Designing a nanobody against a MoaD/ThiS family protein

Our target is a MoaD/ThiS family protein from the Terrabacteria group: MNVRVYATLRPIVGGKEAQLTTGAGDTFRQMIEEMITRWPELKREFFDSNGELRSNIHIFLNGRDVRYLGGLDTTIPENADVCIFPPVGGGMPR

Our starting nanobody, numbered sequentially along the chain, is: QVQLVESGGGLVQPGRSLRLSCAASGYAVSSYAMAWYRQAPGKQRELVASILTKGETYYADSVKGRFTISRDNGKNTVYLQMNSLKPEDTAVYYCNVLLGIYWGQGTQVTVSS

In silico complex, binder last:
């Protein structure tokens, strides 16, 4: 599937989108694992020093932050619209 | 409690091979993306190889074509086959879950004449 990435994530993945083998039926944890394997710098962008997903990084599934769903254990549906906002200030609009 | 024990390191001549083992207890290695990292003196720890839960593998450019990561779910063990070893491969090698932040002692690999 294609995942849209924003701001400081774009130079890391080399564009506006990451094309992944992870897709429908997989979890967001598997998506993150593929991304970090391909772009190791993303581990520090996504996770703090305690190994927890940074509170100011947002992974949206169809416009909803996955934290309000099953977190990283959320299953990716068919035709999912997925985007990721980095932990820079002001990244979460009102 | 999750535990990972690395073994198989040693002193070898350039061009030789080693196989590192990572025995896990407390969880199934098939349930997590697993990785080998290494840290040379004075350098930061770097990702060397990973194997995803679906079996896809990835390698750092410096080891691609020489190293192979694999998993034996029956033995609950992850391996790193290191062929054509170079002095630049000298480091402490660590096994971990890909997203892990806690490190064991690792296993020393030294490639020298």
């Amino acid at each position: 599937m294609n995942v849209r990435v924003y701001a400081t994530l774009r130079p890391i993945v080399g564009g506006k989108e990451a094309q992944l083998t992870t897709g429908a039926g997989d979890t967001f944890r598997q998506m993150i694992e593929e991304m970090i394997t391909r772009w190791p710098e993303l581990k520090r962008e996504f996770f703090d020093s305690n190994g927890e997903l940074r509170s100011n990084i947002h992974i949206f599934l169809n416009g909803r932050d996955v934290r309000y769903l099953g977190g990283l254990d959320t299953t990716i549906p068919e035709n999912a619209d997925v985007c990721i906002f980095p932990p820079v200030g002001g990244g979460m609009p009102r | 409690q999750v535990q990972l024990v690395e073994s198989g390191g040693g002193l070898v001549q350039p061009g030789r091979s080693l196989r590192l083992s990572c025995a896990a207890s407390g969880y199934a290695v098939s349930s997590y993306a697993m990785a080998w990292y290494r840290q040379a003196p004075g350098k930061q720890r770097e990702l060397v190889a990973s194997i995803l839960t679906k079996g896809e593998t990835y390698y750092a450019d410096s080891v691609k074509g020489r190293f192979t990561i694999s998993r034996d779910n029956g033995k609950n063990t992850v391996y790193l086959q290191m062929n054509s070893l170079k002095p630049e491969d000298t480091a402490v090698y660590y096994c971990n879950v890909l997203l892990g932040i806690y490190w064991g002692q690792g296993t020393q690999v030294t490639v020298s004449s």

Every structure and outcome here comes from computational prediction, with no measurement of binding behind it.

We begin by mutating the binder's serine 50 to histidine, in CDR2. Predicted affinity is far lower. Ser50 hydrogen-bonds to Thr37 on a target helix, while the histidine version finds no reliable binding position. The ring may simply be too large for the space.

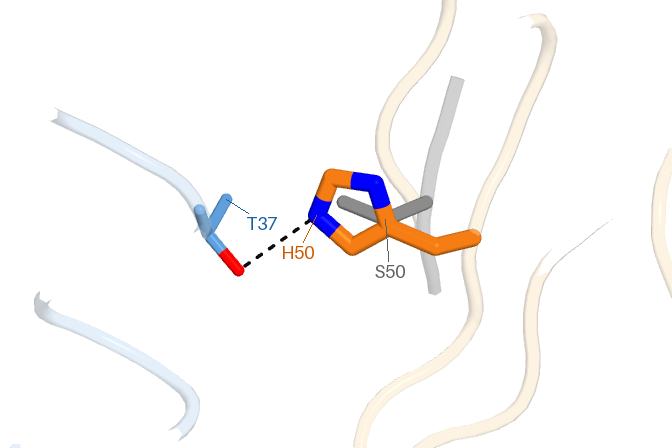
Serine 50 to histidine near target Thr37, with the old side chain gray, the new one orange and the target blue. Each close-up shows one of several predicted models, with close polar atoms joined by dashes; only those that persist from model to model count as bonds in the text.

The next candidate combines leucine 52 to phenylalanine, lysine 54 to leucine, tyrosine 58 to phenylalanine and isoleucine 101 to asparagine. The calculation strongly disfavors it against the parent sequence, our best design so far. In the parent, Leu52 lies against target Glu33 and Glu34, Lys54 forms a salt bridge with target Asp26, Tyr58 covers target Thr37 and Arg38, and Ile101 meets target Asn50 and Gly51. Leucine cannot keep that salt bridge, but with four mutations and no trustworthy complex, we cannot assign blame.

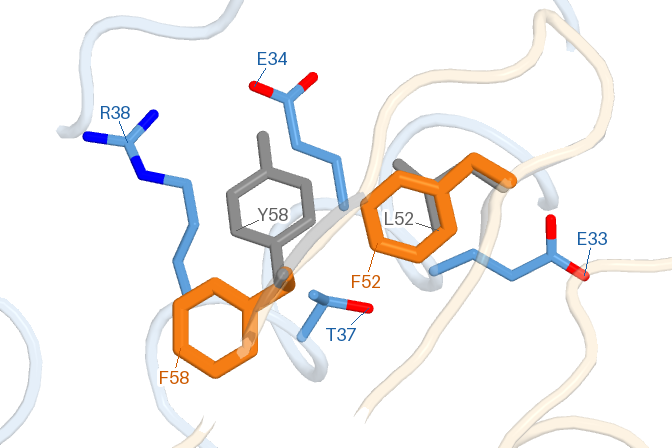
Leucine 52 to phenylalanine and tyrosine 58 to phenylalanine, overlaid on the parent pose near target Glu33, Glu34, Thr37 and Arg38.

In CDR3, we take leucine 98 to phenylalanine. This is expected to be a much weaker binder. Leu98 rests against target Glu33 while its backbone hydrogen-bonds to target Lys43. The candidate cannot be placed with confidence, perhaps because a rigid ring does not fit where leucine does.

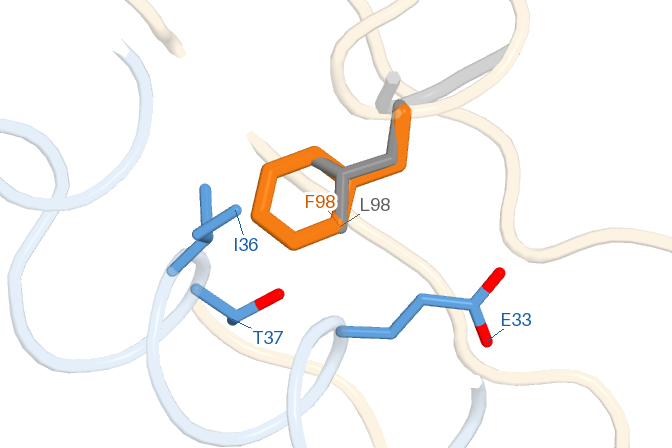
Leucine 98 to phenylalanine, overlaid on the parent pose near target Glu33, Ile36 and Thr37.

Now consider threonine 53 to valine, in CDR2. Predicted affinity is about the same, and we keep the parent sequence. Threonine's hydrogen bond to target Gln30 gives way to glancing contact with Gln30 and Glu33, so that bond seems to contribute little.

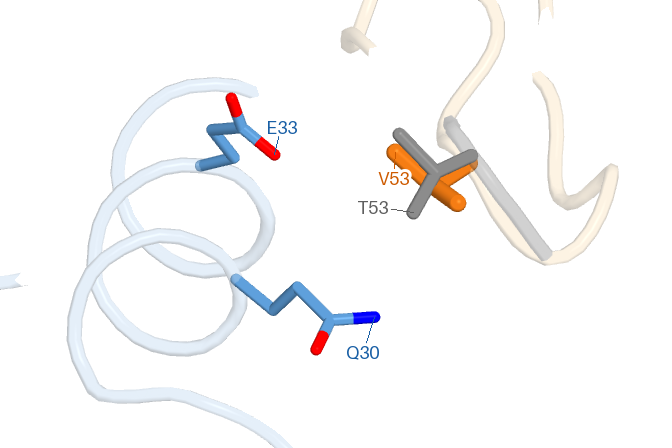
Threonine 53 to valine beside target Gln30 and Glu33.

Moving to CDR1, we try alanine 33 to proline, which the calculation heavily disfavors. The binder's Ala33 sits against the target's Glu33, and with proline no convincing complex emerges. Proline restricts the backbone and removes its amide hydrogen, either of which could disturb the loop.

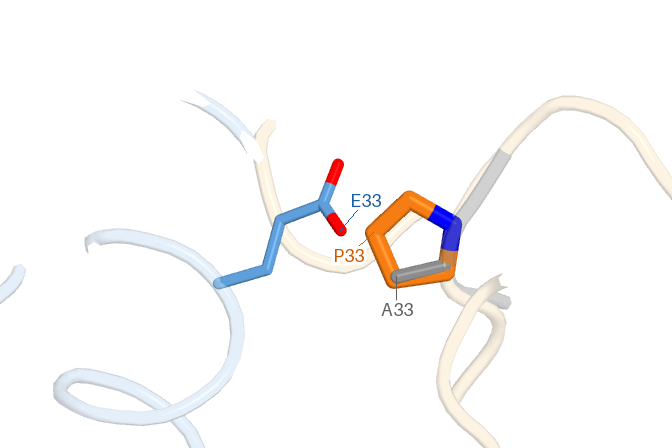
Alanine 33 to proline beside target Glu33.

Next come serine 30 to glycine, serine 50 to glycine, threonine 53 to glutamine and glycine 100 to serine. This candidate is expected to be a stronger binder and becomes the parent sequence. The longer Gln53 lies along target Gln30 and hydrogen-bonds to target Glu33. Gly50 gives up the hydrogen bond to target Thr37 and only grazes it, while the binder's Glu56 gains packing against target Thr21. Ser100 keeps the backbone bond to target Lys43, and position 30 still makes no lasting contact. This comparison cannot divide the credit.

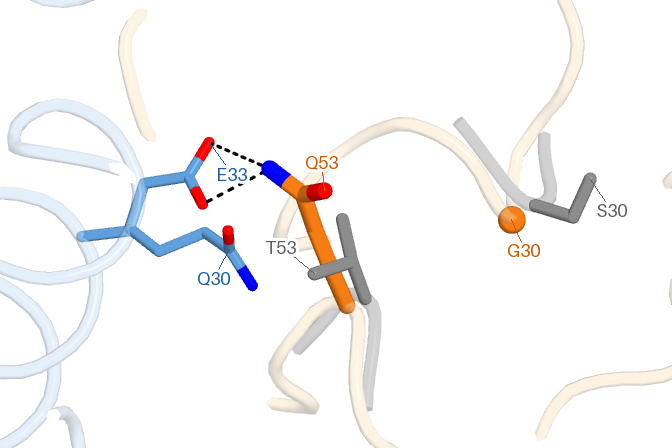
Threonine 53 to glutamine and serine 30 to glycine, with target Gln30 and Glu33.

From there, we change leucine 52 to histidine. Predicted affinity is much lower. Leucine's packing against target Glu33 and Glu34 gives way to an uncertain binding position. Glutamate has a nonpolar stem beneath its charge, which may suit an aliphatic neighbor better than a polar ring.

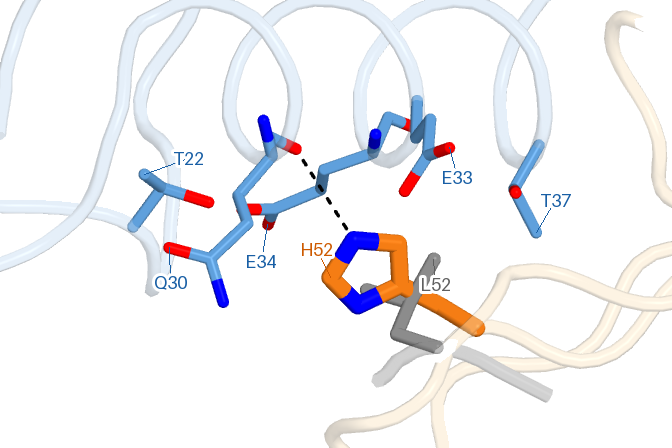
Leucine 52 to histidine near target Glu33, Glu34 and Thr37.

What about alanine 28 to threonine, in CDR1? The calculation favors it, and we carry it forward. Neither residue holds a contact with the target, and the binder's Leu52 even loses its packing on target Glu33. The contacts do not explain this gain.

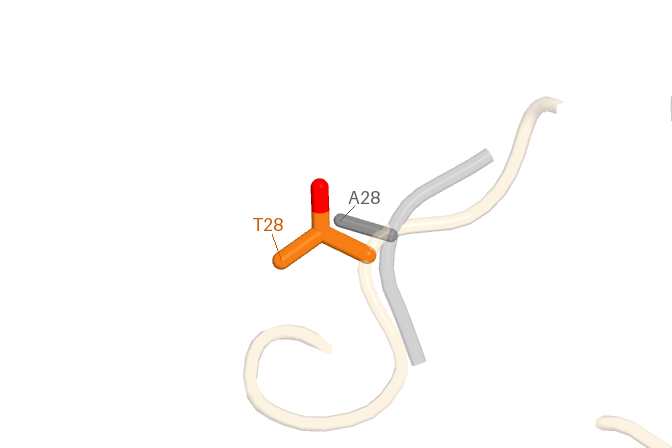
Alanine 28 to threonine, with no target residue close enough to draw.

We now return glycine 50 to serine, and the result is expected to be a far weaker binder. The hydrogen bond to target Thr37 comes back, but the binder loses Glu56's packing on target Thr21 and Tyr58's hydrogen bond to target Glu34. Together with the histidine result, this suggests that even a small side chain here keeps CDR2 from settling against the target.

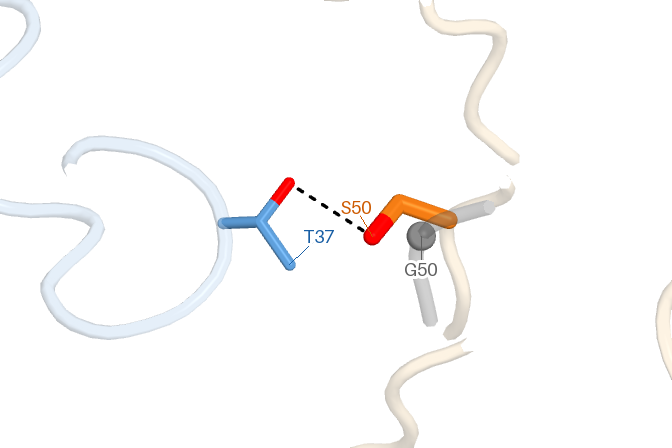
Glycine 50 to serine beside target Thr37.

Another candidate takes leucine 52 to isoleucine, leucine 98 to isoleucine, leucine 99 to phenylalanine and isoleucine 101 to valine. Its predicted affinity is lower. Positions 52 and 101 keep their partners, and Ile98 adds target Thr37. However, Phe99 holds target Phe47 while losing Glu33, and the binder's Gln53 loses its hydrogen bond to that same glutamate. A looser hold on Glu33 may be the cost.

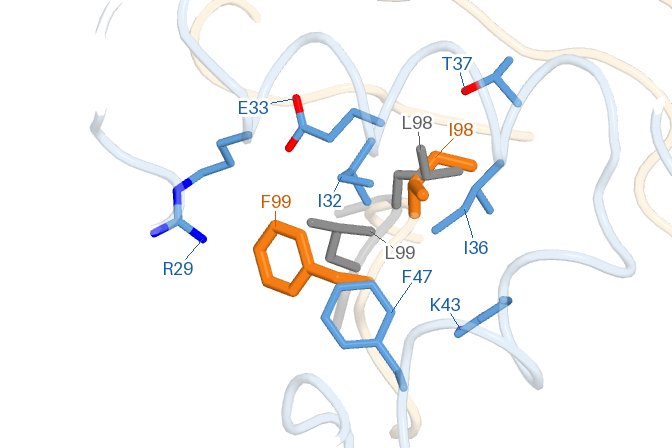
Leucine 98 to isoleucine and leucine 99 to phenylalanine near target Glu33, Ile36, Thr37 and Phe47.

With isoleucine 101 to proline, in CDR3, the calculation shows no real preference, so isoleucine stays. Both residues lean on the target loop at Asn50 and Gly51, and the binder's Leu52 regains target Glu33. Proline appears tolerable here, unlike at binder position 33.

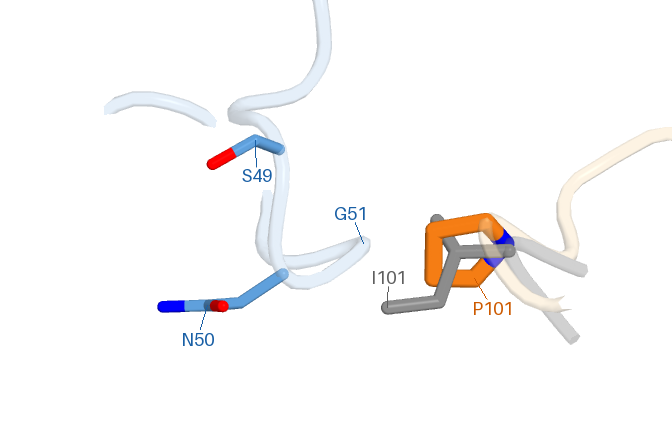
Isoleucine 101 to proline beside target Ser49, Asn50 and Gly51.

We then combine alanine 33 to serine, leucine 52 to tyrosine, tyrosine 58 to serine and leucine 98 to threonine. This set is strongly disfavored by the calculation. The original residues cover the target helix from Glu33 to Arg38, and their replacements yield no dependable complex. Adding hydroxyls and shrinking positions 58 and 98 plausibly spoils that packing, though no single cause is isolated.

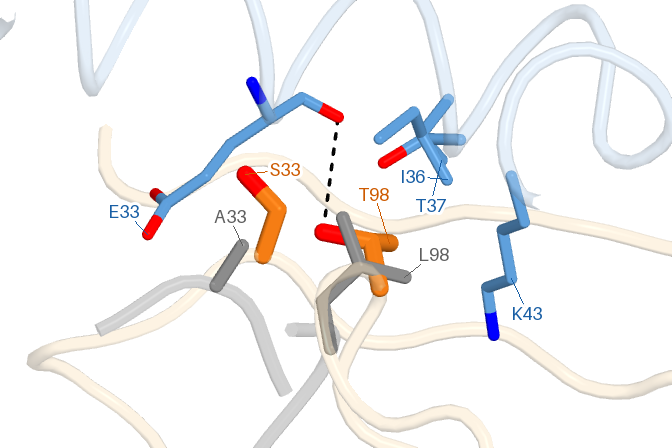
Leucine 98 to threonine and alanine 33 to serine near target Glu33, Ile36, Thr37 and Lys43.

Back in CDR1, we mutate serine 31 to threonine. Predicted affinity is much higher, and this becomes the parent sequence. Position 31 has no stable target contact before or after, but its neighbor Tyr32 now lies against target Arg29. Threonine's branched side chain may steer the loop so that the ring can reach.

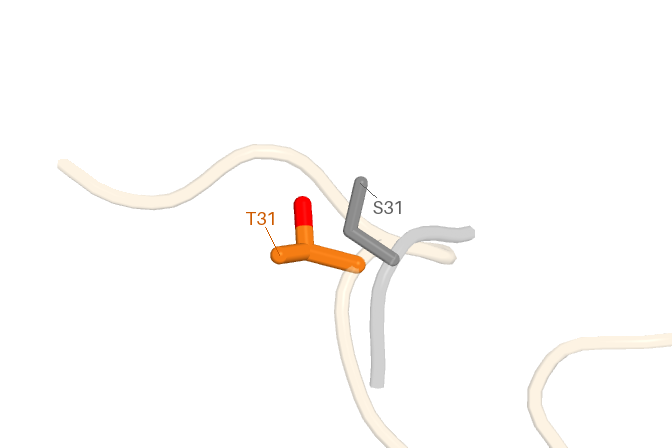
Serine 31 to threonine, with no target residue near enough to show.

Now take glycine 50 to serine, threonine 57 to arginine, serine 100 to glutamate and isoleucine 101 to asparagine. We expect a much weaker binder from this calculation. Ser50 bonds to target Thr37, Arg57 makes no steady contact, Glu100 keeps the backbone bond to target Lys43, and Asn101 trades packing on target Asn50 for a hydrogen bond to the backbone of target Ser49. Despite some gains elsewhere, the binder's Leu52 and Glu56 stop packing on target Thr37 and Thr21, respectively. Serine 50 is a likely contributor, since it was costly alone.

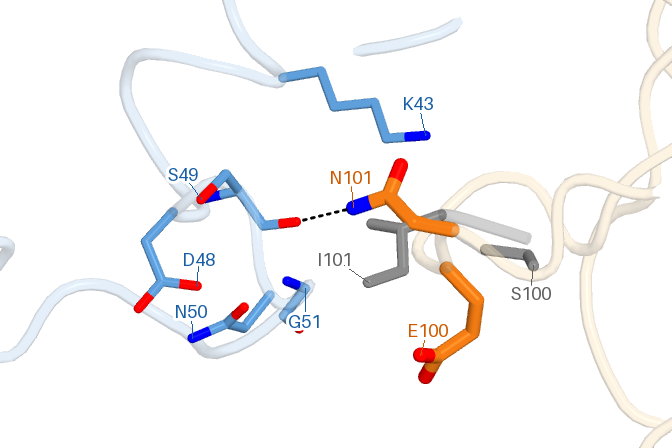
Isoleucine 101 to asparagine and serine 100 to glutamate near target Lys43, Ser49 and Asn50.

For leucine 52 to glutamate, predicted affinity is far lower. Leucine nestles against target Glu34 and Thr37, whereas this candidate has no credible placement. Repulsion from the acidic helix may contribute, although histidine's result suggests that losing leucine's shape and nonpolar surface matters too.

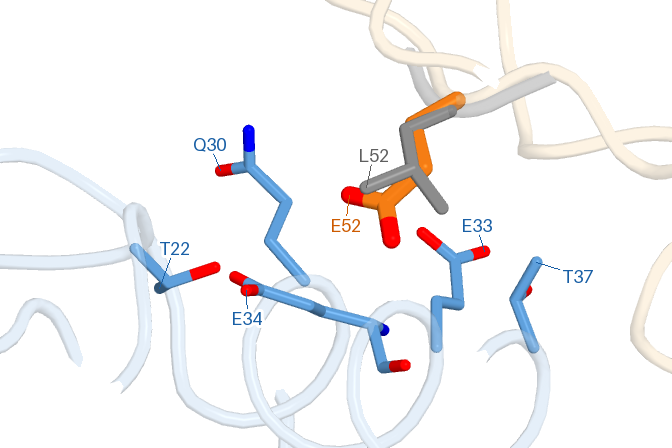
Leucine 52 to glutamate, overlaid on the parent pose near target Glu33, Glu34 and Thr37.

Changing tyrosine 32 to lysine, in CDR1, is sharply disfavored by the calculation. Tyrosine's packing against target Arg29 disappears, and lysine finds no lasting partner. An aromatic ring offers arginine a broad surface, while another positive charge would tend to repel it.

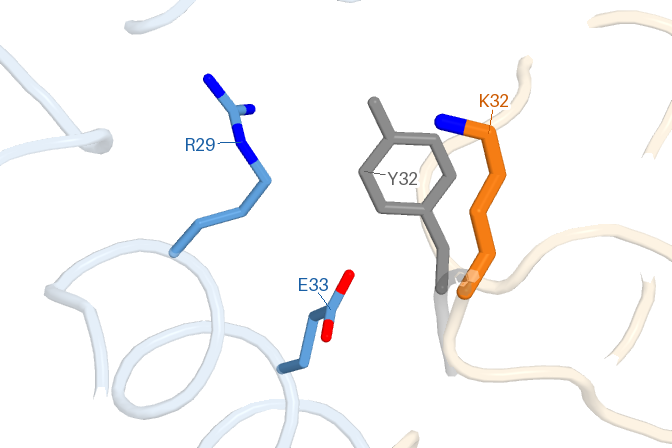
Tyrosine 32 to lysine near target Arg29 and Glu33.

The best design overall carries Thr28, Gly30, Thr31, Gly50, Gln53 and Ser100. Its interface is modelled with confidence, and its predicted affinity is far higher than at the start.

Its sequence is: QVQLVESGGGLVQPGRSLRLSCAASGYTVGTYAMAWYRQAPGKQRELVAGILQKGETYYADSVKGRFTISRDNGKNTVYLQMNSLKPEDTAVYYCNVLLSIYWGQGTQVTVSS

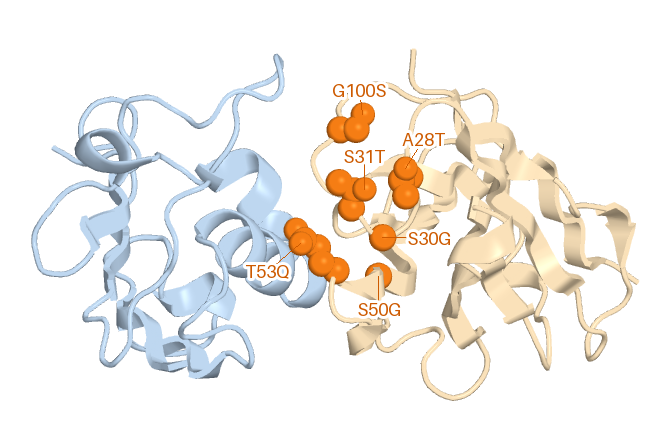
The whole final complex, with the target pale blue, the binder pale orange and side chains that differ from the start as orange spheres.

So what does this target want? The predictions favor close packing along its helical face: a small Ala33 against target Glu33, aliphatic Leu52 against target Glu34 and Thr37, and Leu98 against target Glu33 and Ile36. They favor glycine at binder position 50, even at the price of a hydrogen bond, and aromatic Tyr32 against target Arg29, with threonines at 28 and 31 apparently helping indirectly.

The favored model also pairs the binder's Gln53 with target Glu33, Lys54 with target Asp26, Tyr58 with target Glu34, Thr37 and Arg38, and Leu99 with target Phe47, while the CDR3 backbone holds target Lys43. Their individual contributions remain untested. On the binder, the predictions advise against histidine or serine at 50, histidine or glutamate at 52, phenylalanine at 98, proline at 33 and lysine at 32.